# An antibody Fv interface with a bacterial PIN-family toxin

The target was a putative bacterial toxin-antitoxin system toxin component of the PIN family.

Target sequence: MKIILDTNVILSAFLTHGLSSRVLDISIDKHELYISQWILDKLFNALTNKLTITLEDLLRVKNFTKNVFIQVKPEGEKPNICRDADDNHILWLATYIEADLIISGDKDLLDLIKYKNILIISPRDFMERYKE

Starting Fv, numbered sequentially along each chain: VH: QVHLVQSGAEVKKPGASVKVSCKASGYILTSYRIHWVRQAPGQRLEWMGWIHIKKDIWRYSQKFQDRVTITRDTSASTAYMELSSLRSEDTAVYYCALSYDSKYQKALHIWGQGTMVTVSS VL: DIVMTQSPDSLAVSLGERATINCKSSQNLLDSFTGYNNLAWYQQKPGQPPKLLFYWGTTRQSGVPDRFSGSGSGTDFTLTISSLQAEDVAVYYCHQDKNGKYTFGGGTKVEIK

Folding the sequences together gives this model.
């Protein structure tokens, strides 16, 4: 499947050994993960500005994300469905790559349930449906 | 039927860059990924990365990610592979090849003729 | 990264005899969501680009002669040429294509004995 993880799911996967970390591991093993530079920039901004992280660790995260994720530069008309511009970017990216799943903990995205043919589910729902 | 035609052979010095083109001709009904694969003399095939033929969606192999840039020109159905900071070990035949952009089938169905790149001082 | 190991490195077979080429993956290539193996076989003749023989592990590409067969699943795969012909002299490669990443085996050179 073609999968998009929102920024907070990726961030949680790096910072903890919980649900988001397991979602990332399964997605790496069985699926195709996609990311835009905008999500990468938000992730790195969160790691450097809100959290104490060494330069060495940041470089490891940078190399890991570039190796693990398929890179995308979305084009065309950006959706304006969600109040948060971050959520609209996720929908834009997902539409552009024709994603199968968006995995997010964000209530505004989750309340959509589905956007076009793209299913929007929580990390918990992913583990219940696709852990195998 | 889709065909891949690559640019001609290149001779480069160490430290230079090379840019190879791959033009897809014929009728294209489905979404493809254009891959770059190299083969040094007597060596195995090495995958370098791919780009979607119509969209800015790409992936590089870990080995080449710091030196390779793969781009496309949508209007010309052409992909480009640029390899920088060339070394003698980069002497190889460089192939482009197509796969589908789908879950069904990811094999490399169609191959270009290859482009010899020679890196010598 | 997934390591692809081919054996033997070279193989000499008499015309009309069976040639058997093995490919082993360091990881399971069976995709549980699609039910297909993420493995392909290629033939490469001297001075030519590779040619696809099989995809999904065992599915023959159009135009490939019936004497070629692919078998196996998971981590162990086999390419068989039931009756070697002169035009089958080539190097044969397996590759894995799991999750949009690609790794080739070392190749198996098939020669006429």
């Amino acid at each position: 499947m073609k999968i998009i993880l929102d920024t907070n799911v990726i961030l949680s996967a790096f910072l903890t050994h919980g649900l988001s970390s397991r979602v990332l591991d399964i997605s790496i093993d069985k699926h195709e993960l996609y990311i835009s530079q905008w999500i990468l920039d938000k992730l790195f901004n969160a790691l450097t500005n809100k959290l104490t992280i060494t330069l060495e660790d940041l470089l490891r995260v940078k190399n890991f994300t570039k190796n693990v994720f398929i890179q995308v530069k979305p084009e065309g008309e950006k959706p304006n469905i969600c109040r948060d511009a971050d959520d609209n970017h996720i929908l834009w990216l997902a539409t552009y790559i024709e994603a199968d799943l968006i995995i997010s903990g964000d209530k505004d995205l989750l309340d959509l349930i589905k956007y076009k043919n793209i299913l929007i589910i929580s990390p918990r729902d992913f583990m219940e449906r696709y852990k195998e | 039927q889709v065909h891949l035609v690559q640019s001609g052979a290149e001779v480069k010095k160490p430290g230079a860059s090379v840019k190879v083109s791959c033009k897809a001709s014929g009728y294209i009904l489905t979404s493809y990924r254009i891959h770059w694969v190299r083969q040094a003399p007597g060596q195995r095939l090495e995958w370098m990365g791919w780009i979607h033929i119509k969209k800015d969606i790409w992936r590089y192999s870990q080995k080449f990610q710091d030196r390779v840039t793969i781009t496309r020109d949508t209007s010309a159905s052409t992909a480009y592979m640029e390899l920088s900071s060339l070394r003698s070990e980069d002497t190889a035949v460089y192939y482009c090849a197509l796969s589908y952009d789908s879950k069904y089938q990811k094999a490399l169905h169609i191959w270009g003729q290859g482009t010899m790149v020679t890196v010598s001082s | 990264d997934i390591v692809m190991t081919q054996s033997p490195d070279s193989l000499a077979v008499s015309l009309g005899e069976r040639a058997t080429i093995n490919c082993k993956s360091s990881q399971n290539l069976l995709d549980s969501f699609t039910g297909y193996n993420n493995l392909a076989w290629y033939q490469q003749k001297p001075g030519q680009p590779p040619k696809l023989l099989f995809y999904w592990g065992t599915t023959r590409q159009s135009g490939v002669p019936d004497r070629f067969s692919g078998s196996g699943s998971g981590t162990d795969f086999t390419l068989t040429i039931s009756s070697l012909q002169a035009e089958d002299v080539a190097v044969y490669y397996c590759h894995q294509d799991k999750n949009g990443k690609y790794t080739f085996g070392g190749g198996t050179k098939v020669e006429i004995k």

All structures and outcomes described here were computed, and none was measured experimentally.

## CDR-H1 and CDR-L2

The first step, heavy-chain R33L in CDR-H1, came out behind the starting design in the prediction. Arg33 had formed a salt bridge with target Glu32 and a hydrogen bond to target Tyr34, despite lying near the target's positive Lys2. Leucine could make neither bond, and heavy-chain Lys106 pairing with Glu32 apparently did not compensate.

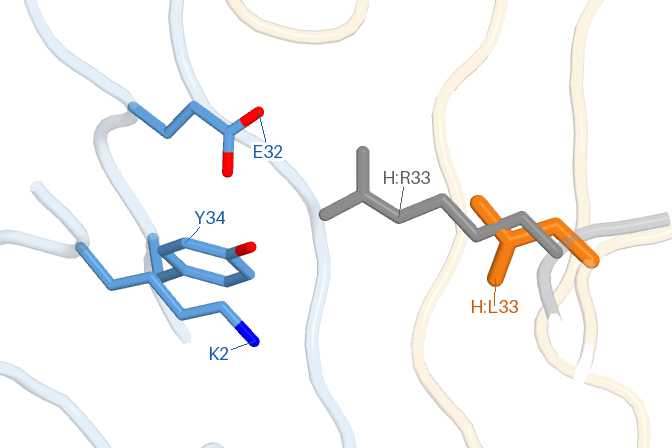
Heavy-chain R33L beside target Lys2, Glu32 and Tyr34, with the old side chain gray, the new one orange and target residues blue. These views use one predicted model apiece and draw its polar contacts as dashes; a bond that most other predictions lack is treated as absent in the text.

Heavy-chain L29S, also in CDR-H1, outperformed the starting design in silico and became the running best. Neither leucine nor serine made steady contact with the target, so the contacts did not explain the gain.

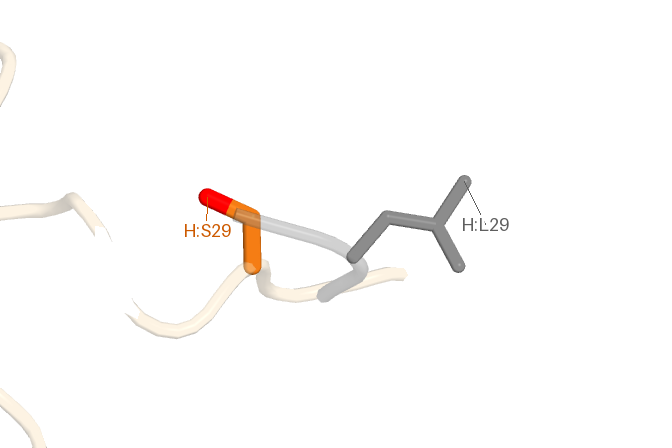
Heavy-chain L29S, with no target residue close enough to draw.

Light-chain G57A in CDR-L2 came out level with the running best and was not kept. Neither residue engaged the target. Elsewhere, light-chain Asn99 gained contact with target Lys30 and His31, while light-chain Lys98 loosened against target Asp29.

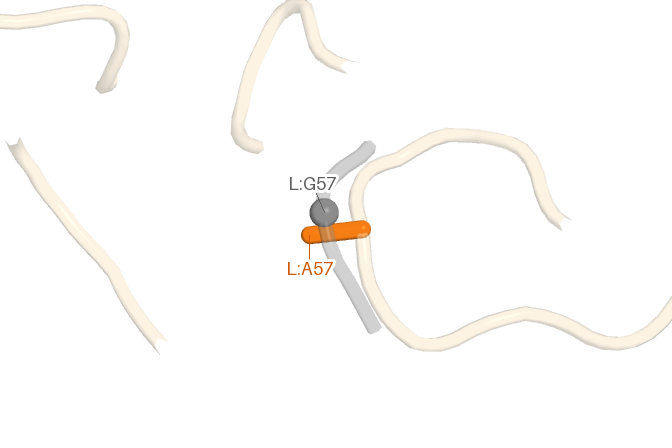
Light-chain G57A, with no target residue near enough to show.

## CDR-H2 and the surrounding loops

Heavy-chain D56P in CDR-H2 underperformed in silico and was discarded. Proline preserved the backbone hydrogen bond with target Lys73 and removed a negative charge near target Glu75. However, the hydrogen bond to target Tyr96 disappeared, as did the salt bridge from heavy-chain Lys55 to target Glu98. These losses may have outweighed the relief of repulsion.

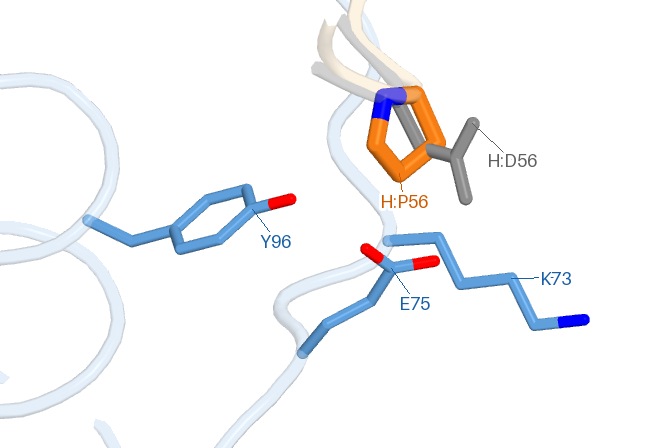
Heavy-chain D56P with target Lys73, Glu75 and Tyr96.

The next step combined heavy-chain I57D and W58R with light-chain F33M and G100P, and fell far behind in the prediction. The variant could not be placed reliably on the target. In CDR-H2, Ile57 had nestled among target Tyr34, Val72, Tyr96 and Ile97, while Trp58 had lain along target Gln71 to Lys73. Charging this largely hydrophobic contact was a plausible cause, although the CDR-L1 and CDR-L3 mutations could also have contributed.

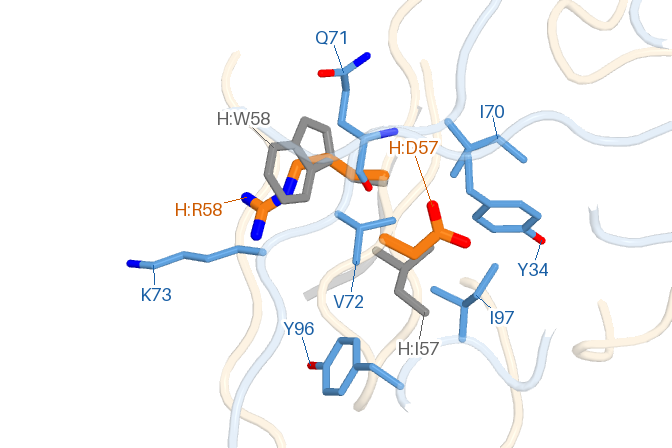
Heavy-chain I57D and W58R, laid onto the earlier design's pose, with target Tyr34, Ile70 to Lys73, Tyr96 and Ile97.

Heavy-chain I57V and H109D, together with light-chain D31N and K98R, came out ahead in the prediction, and all four entered the running best. The smaller Val57 retained target Tyr34 and Val72 but no longer reached Tyr96 or Ile97. In CDR-L1, Asn31 rested against target Lys30 and hydrogen-bonded to its backbone, where aspartate had made no lasting contact. Arg98 in CDR-L3 preserved the salt bridge with target Asp29, and position 109 in CDR-H3 stayed out of contact. Asn31 offered an attractive explanation, but no mutation was tested alone.

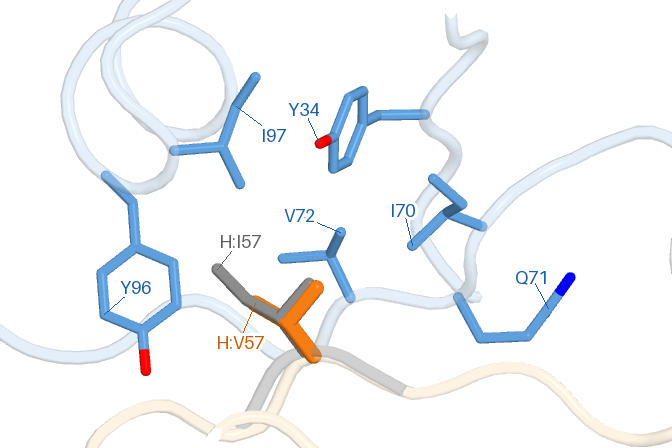
Heavy-chain I57V with target Tyr34, Ile70 to Val72, Tyr96 and Ile97.

With heavy-chain W50I, D56W, V57F and W58H, all in CDR-H2, the design underperformed by a wide margin in silico and was dropped. No dependable binding mode emerged. The mutations replaced the tryptophans that had covered target Ile70 to Lys73 and put bulky rings between them, probably spoiling the fit of the loop as a whole.

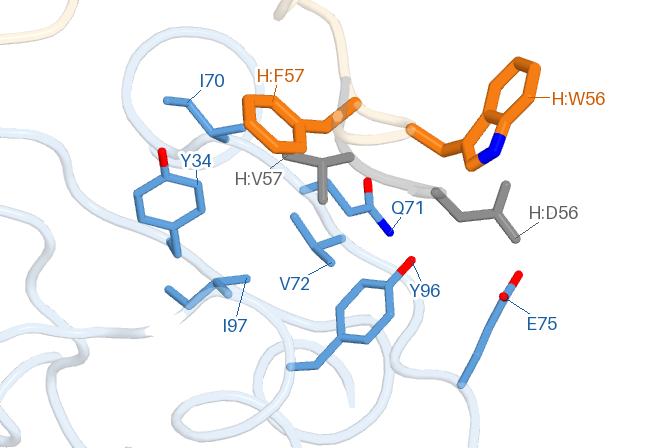
Heavy-chain V57F and D56W with target Tyr34, Ile70 to Val72, Glu75, Tyr96 and Ile97.

Heavy-chain W58L alone also came out far behind in the prediction. Trp58 had spanned target Gln71, Val72 and Lys73 and shared a backbone hydrogen bond with Gln71, whereas leucine only grazed target Ile70. Heavy-chain Asp56 also lost its backbone bond with Lys73. The broad indole ring thus seemed to hold the loop against the target strand in a way that a smaller hydrophobic group could not.

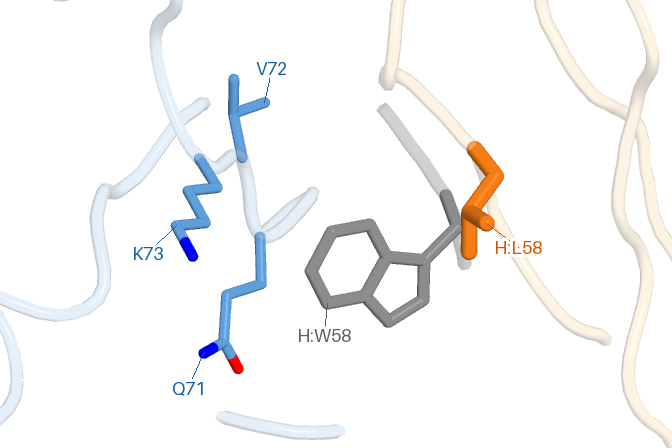
Heavy-chain W58L with target Gln71, Val72 and Lys73.

## The light-chain loops and their heavy-chain neighbors

Heavy-chain K106R with light-chain N31D, R98Y and G100D greatly underperformed the running best in silico. Arg106 in CDR-H3 maintained the salt bridge with target Glu32. In the light chain, however, Asp31 lost target Lys30, Tyr98 gave up the salt bridge with target Asp29, and Asp100 brought a charge against the hydrophobic target Ile70. A weaker hold on the helix bearing Asp29 and Lys30 was a likely factor, though individual effects could not be separated.

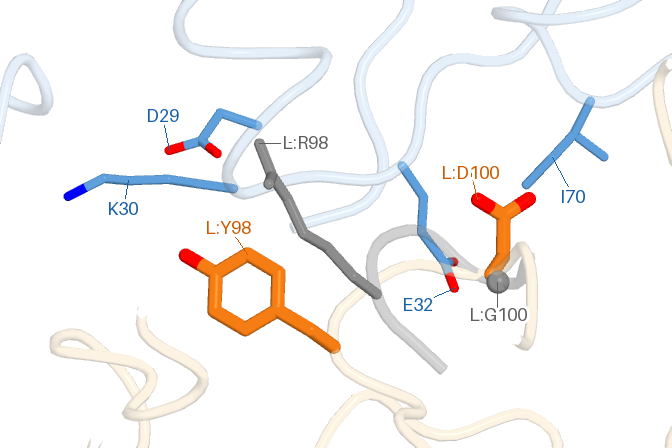
Light-chain R98Y and G100D with target Asp29, Lys30, Glu32 and Ile70.

Heavy-chain R33K, K55D and V57I, combined with light-chain S32P, finished far behind in the prediction. The model found no trustworthy arrangement of the complex. Isoleucine had already been accommodated at position 57, making the other mutations likelier causes. Asp55 reversed a charge that had paired with target Glu98, Pro32 removed the hydroxyl available to target Lys30, and Lys33 may not have reproduced arginine's bonds to target Glu32 and Tyr34.

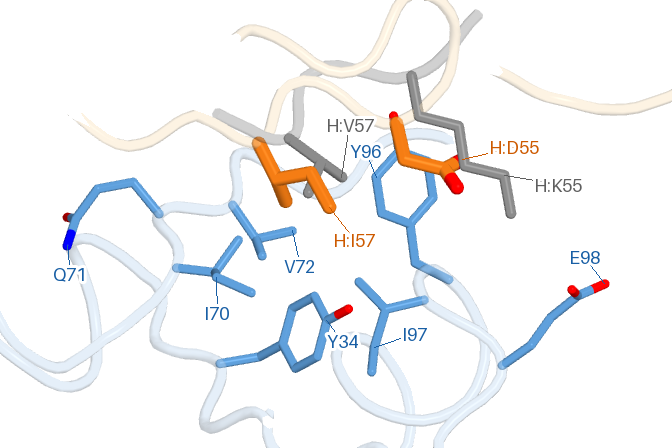
Heavy-chain V57I and K55D, laid onto the earlier design's pose, with target Tyr34, Ile70 to Val72 and Tyr96 to Glu98.

Light-chain K101A in CDR-L3 performed on a par with the running best in silico and was not adopted. It removed a hydrogen bond to target Asn67, which therefore appeared dispensable.

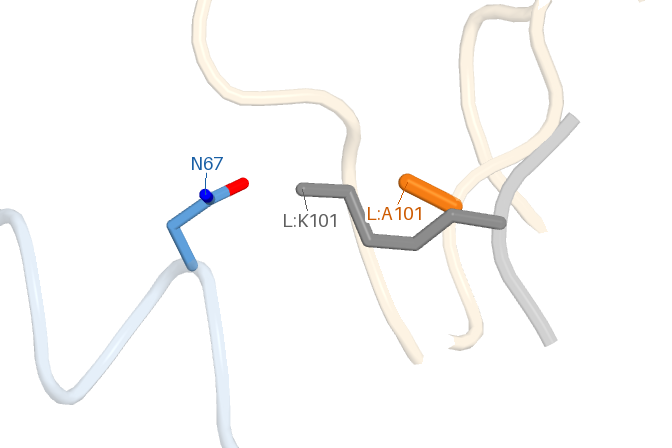
Light-chain K101A with target Asn67.

The prediction put light-chain F33T, in CDR-L1, behind the running best. The phenyl ring had lain against target Met1, Lys30, His31 and Tyr130, and the short, polar threonine held none of them. Light-chain Asn31 and Ser32 also lost their hydrogen bonds to Lys30, suggesting that the ring helped seat the loop.

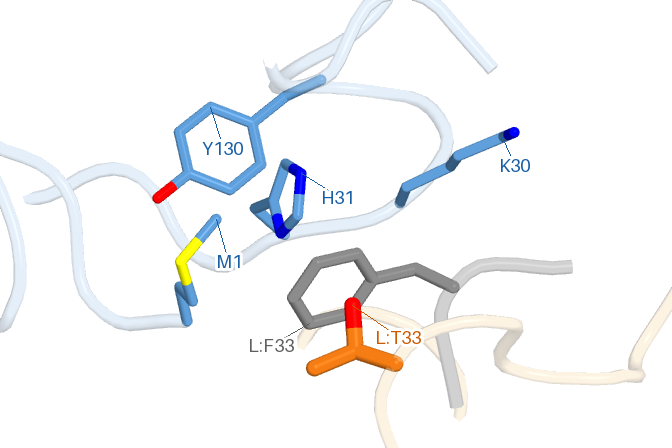
Light-chain F33T with target Met1, Lys30, His31 and Tyr130.

A step joining heavy-chain V57P to light-chain F33Y, R98Y and K101R underperformed severely in silico. Its placement on the target was too uncertain to interpret. Proline could have distorted CDR-H2 beside target Tyr34 and Val72, and Tyr98 could not form a salt bridge with target Asp29. The milder mutations at positions 33 and 101 could not be judged separately.

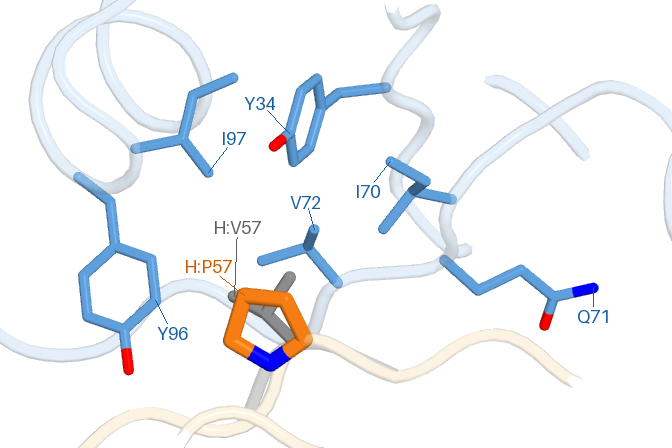
Heavy-chain V57P with target Tyr34, Ile70 to Val72, Tyr96 and Ile97.

Light-chain F33M, this time alone, came out behind in the prediction. Methionine merely brushed target Met1 and His31 and lost Lys30 and Tyr130. Together with the threonine result, this suggested that the site needed a broad, flat ring and that hydrophobicity alone was insufficient.

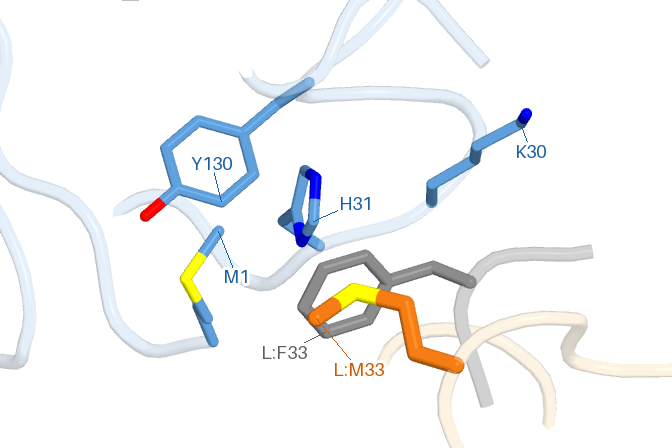
Light-chain F33M with target Met1, Lys30, His31 and Tyr130.

## CDR-H3 and CDR-L1

Heavy-chain K103P in CDR-H3 outperformed the running best in silico and was carried forward. Lysine had only skimmed target Met1, whereas proline fitted against target Met1, Lys2 and Glu32. Heavy-chain Lys106 lost its salt bridge with Glu32, while heavy-chain Arg72 regained one with target Glu75. Proline may have helped by stiffening the loop and removing a positive charge near Lys2.

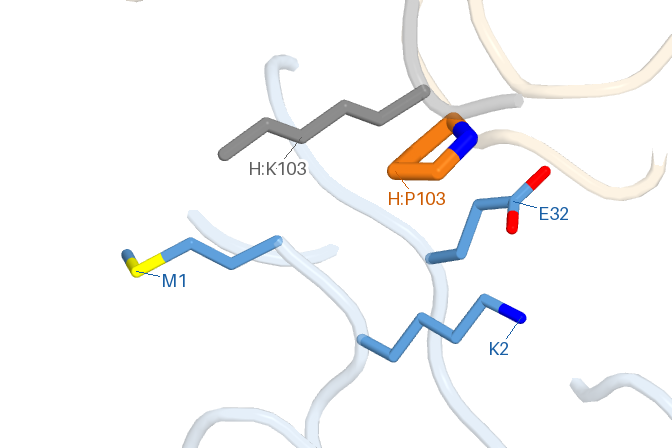
Heavy-chain K103P with target Met1, Lys2 and Glu32.

Heavy-chain D101S, in the same loop, came out far behind in the prediction. Asp101 had formed a salt bridge with target Lys2, and with serine the complex could no longer be modelled convincingly. The carboxylate probably anchored CDR-H3 and may also have offset the repulsion between Lys2 and heavy-chain Arg33.

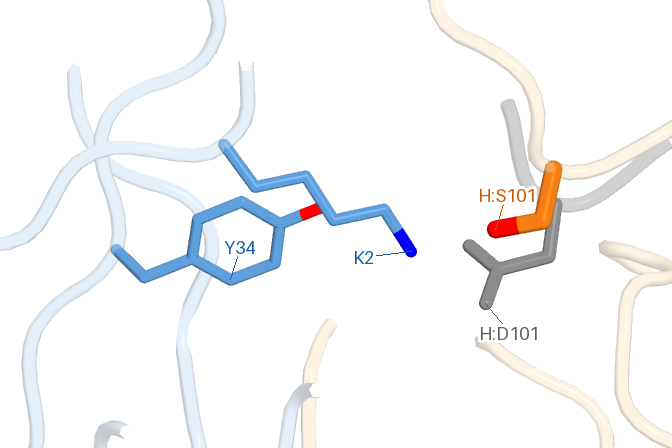
Heavy-chain D101S, laid onto the earlier design's pose, with target Lys2 and Tyr34.

Light-chain S32L in CDR-L1 underperformed heavily in silico. Serine had hydrogen-bonded to target Lys30, but leucine made no persistent contact. Heavy-chain Arg33 also lost its bond to target Tyr34, and heavy-chain Pro103 its contact with target Met1, suggesting that the larger, nonpolar side chain disturbed the wider interface.

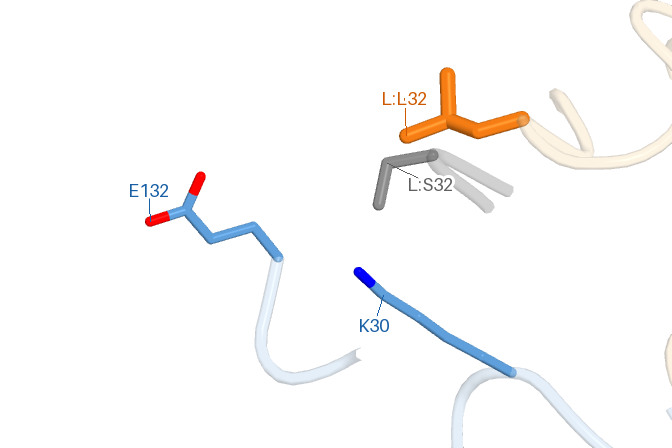
Light-chain S32L with target Lys30 and Glu132.

## The interface as a whole

The best design carried heavy-chain L29S, I57V, K103P and H109D and light-chain D31N and K98R. It came out far ahead of the starting design in the prediction, with a confidently modelled interface.

Final sequence: VH: QVHLVQSGAEVKKPGASVKVSCKASGYISTSYRIHWVRQAPGQRLEWMGWIHIKKDVWRYSQKFQDRVTITRDTSASTAYMELSSLRSEDTAVYYCALSYDSPYQKALDIWGQGTMVTVSS VL: DIVMTQSPDSLAVSLGERATINCKSSQNLLNSFTGYNNLAWYQQKPGQPPKLLFYWGTTRQSGVPDRFSGSGSGTDFTLTISSLQAEDVAVYYCHQDRNGKYTFGGGTKVEIK

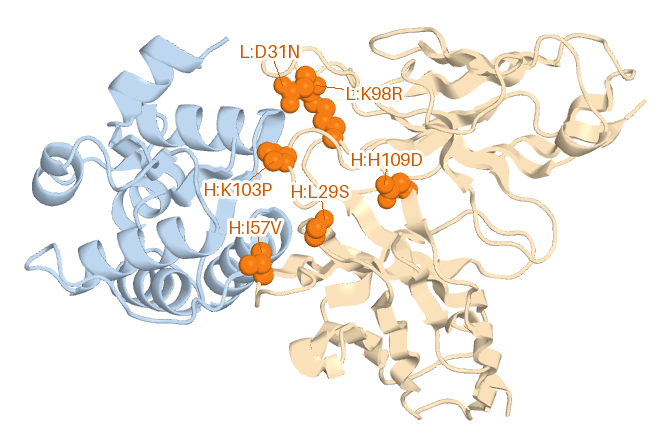
The final complex, with the target pale blue, the binder pale orange and side chains that differ from the start as orange spheres.

The predictions favored an aromatic anchor on each chain: heavy-chain Trp58 along target Gln71 to Lys73, and light-chain Phe33 against target Met1, Lys30, His31 and Tyr130. A branched aliphatic residue at heavy-chain position 57 suited target Tyr34 and Val72, as proline at heavy-chain position 103 suited the target's N-terminus.

Around these, the predictions favored complementary charges, most clearly heavy-chain Asp101 for target Lys2 and heavy-chain Arg33 for target Glu32. Support for heavy-chain Lys55 opposite target Glu98, and for a basic light-chain residue 98 opposite target Asp29, was less direct. Target Lys30 was best served by small hydrogen-bonding partners, light-chain Ser32 and possibly Asn31.

The predictions disfavored replacing either aromatic anchor with a smaller, nonaromatic side chain, neutralizing heavy-chain Asp101 or Arg33, and placing leucine at light-chain position 32 or proline at heavy-chain position 56. Charge, bulk or proline at heavy-chain position 57 also appeared best avoided, although each was tested only alongside other mutations.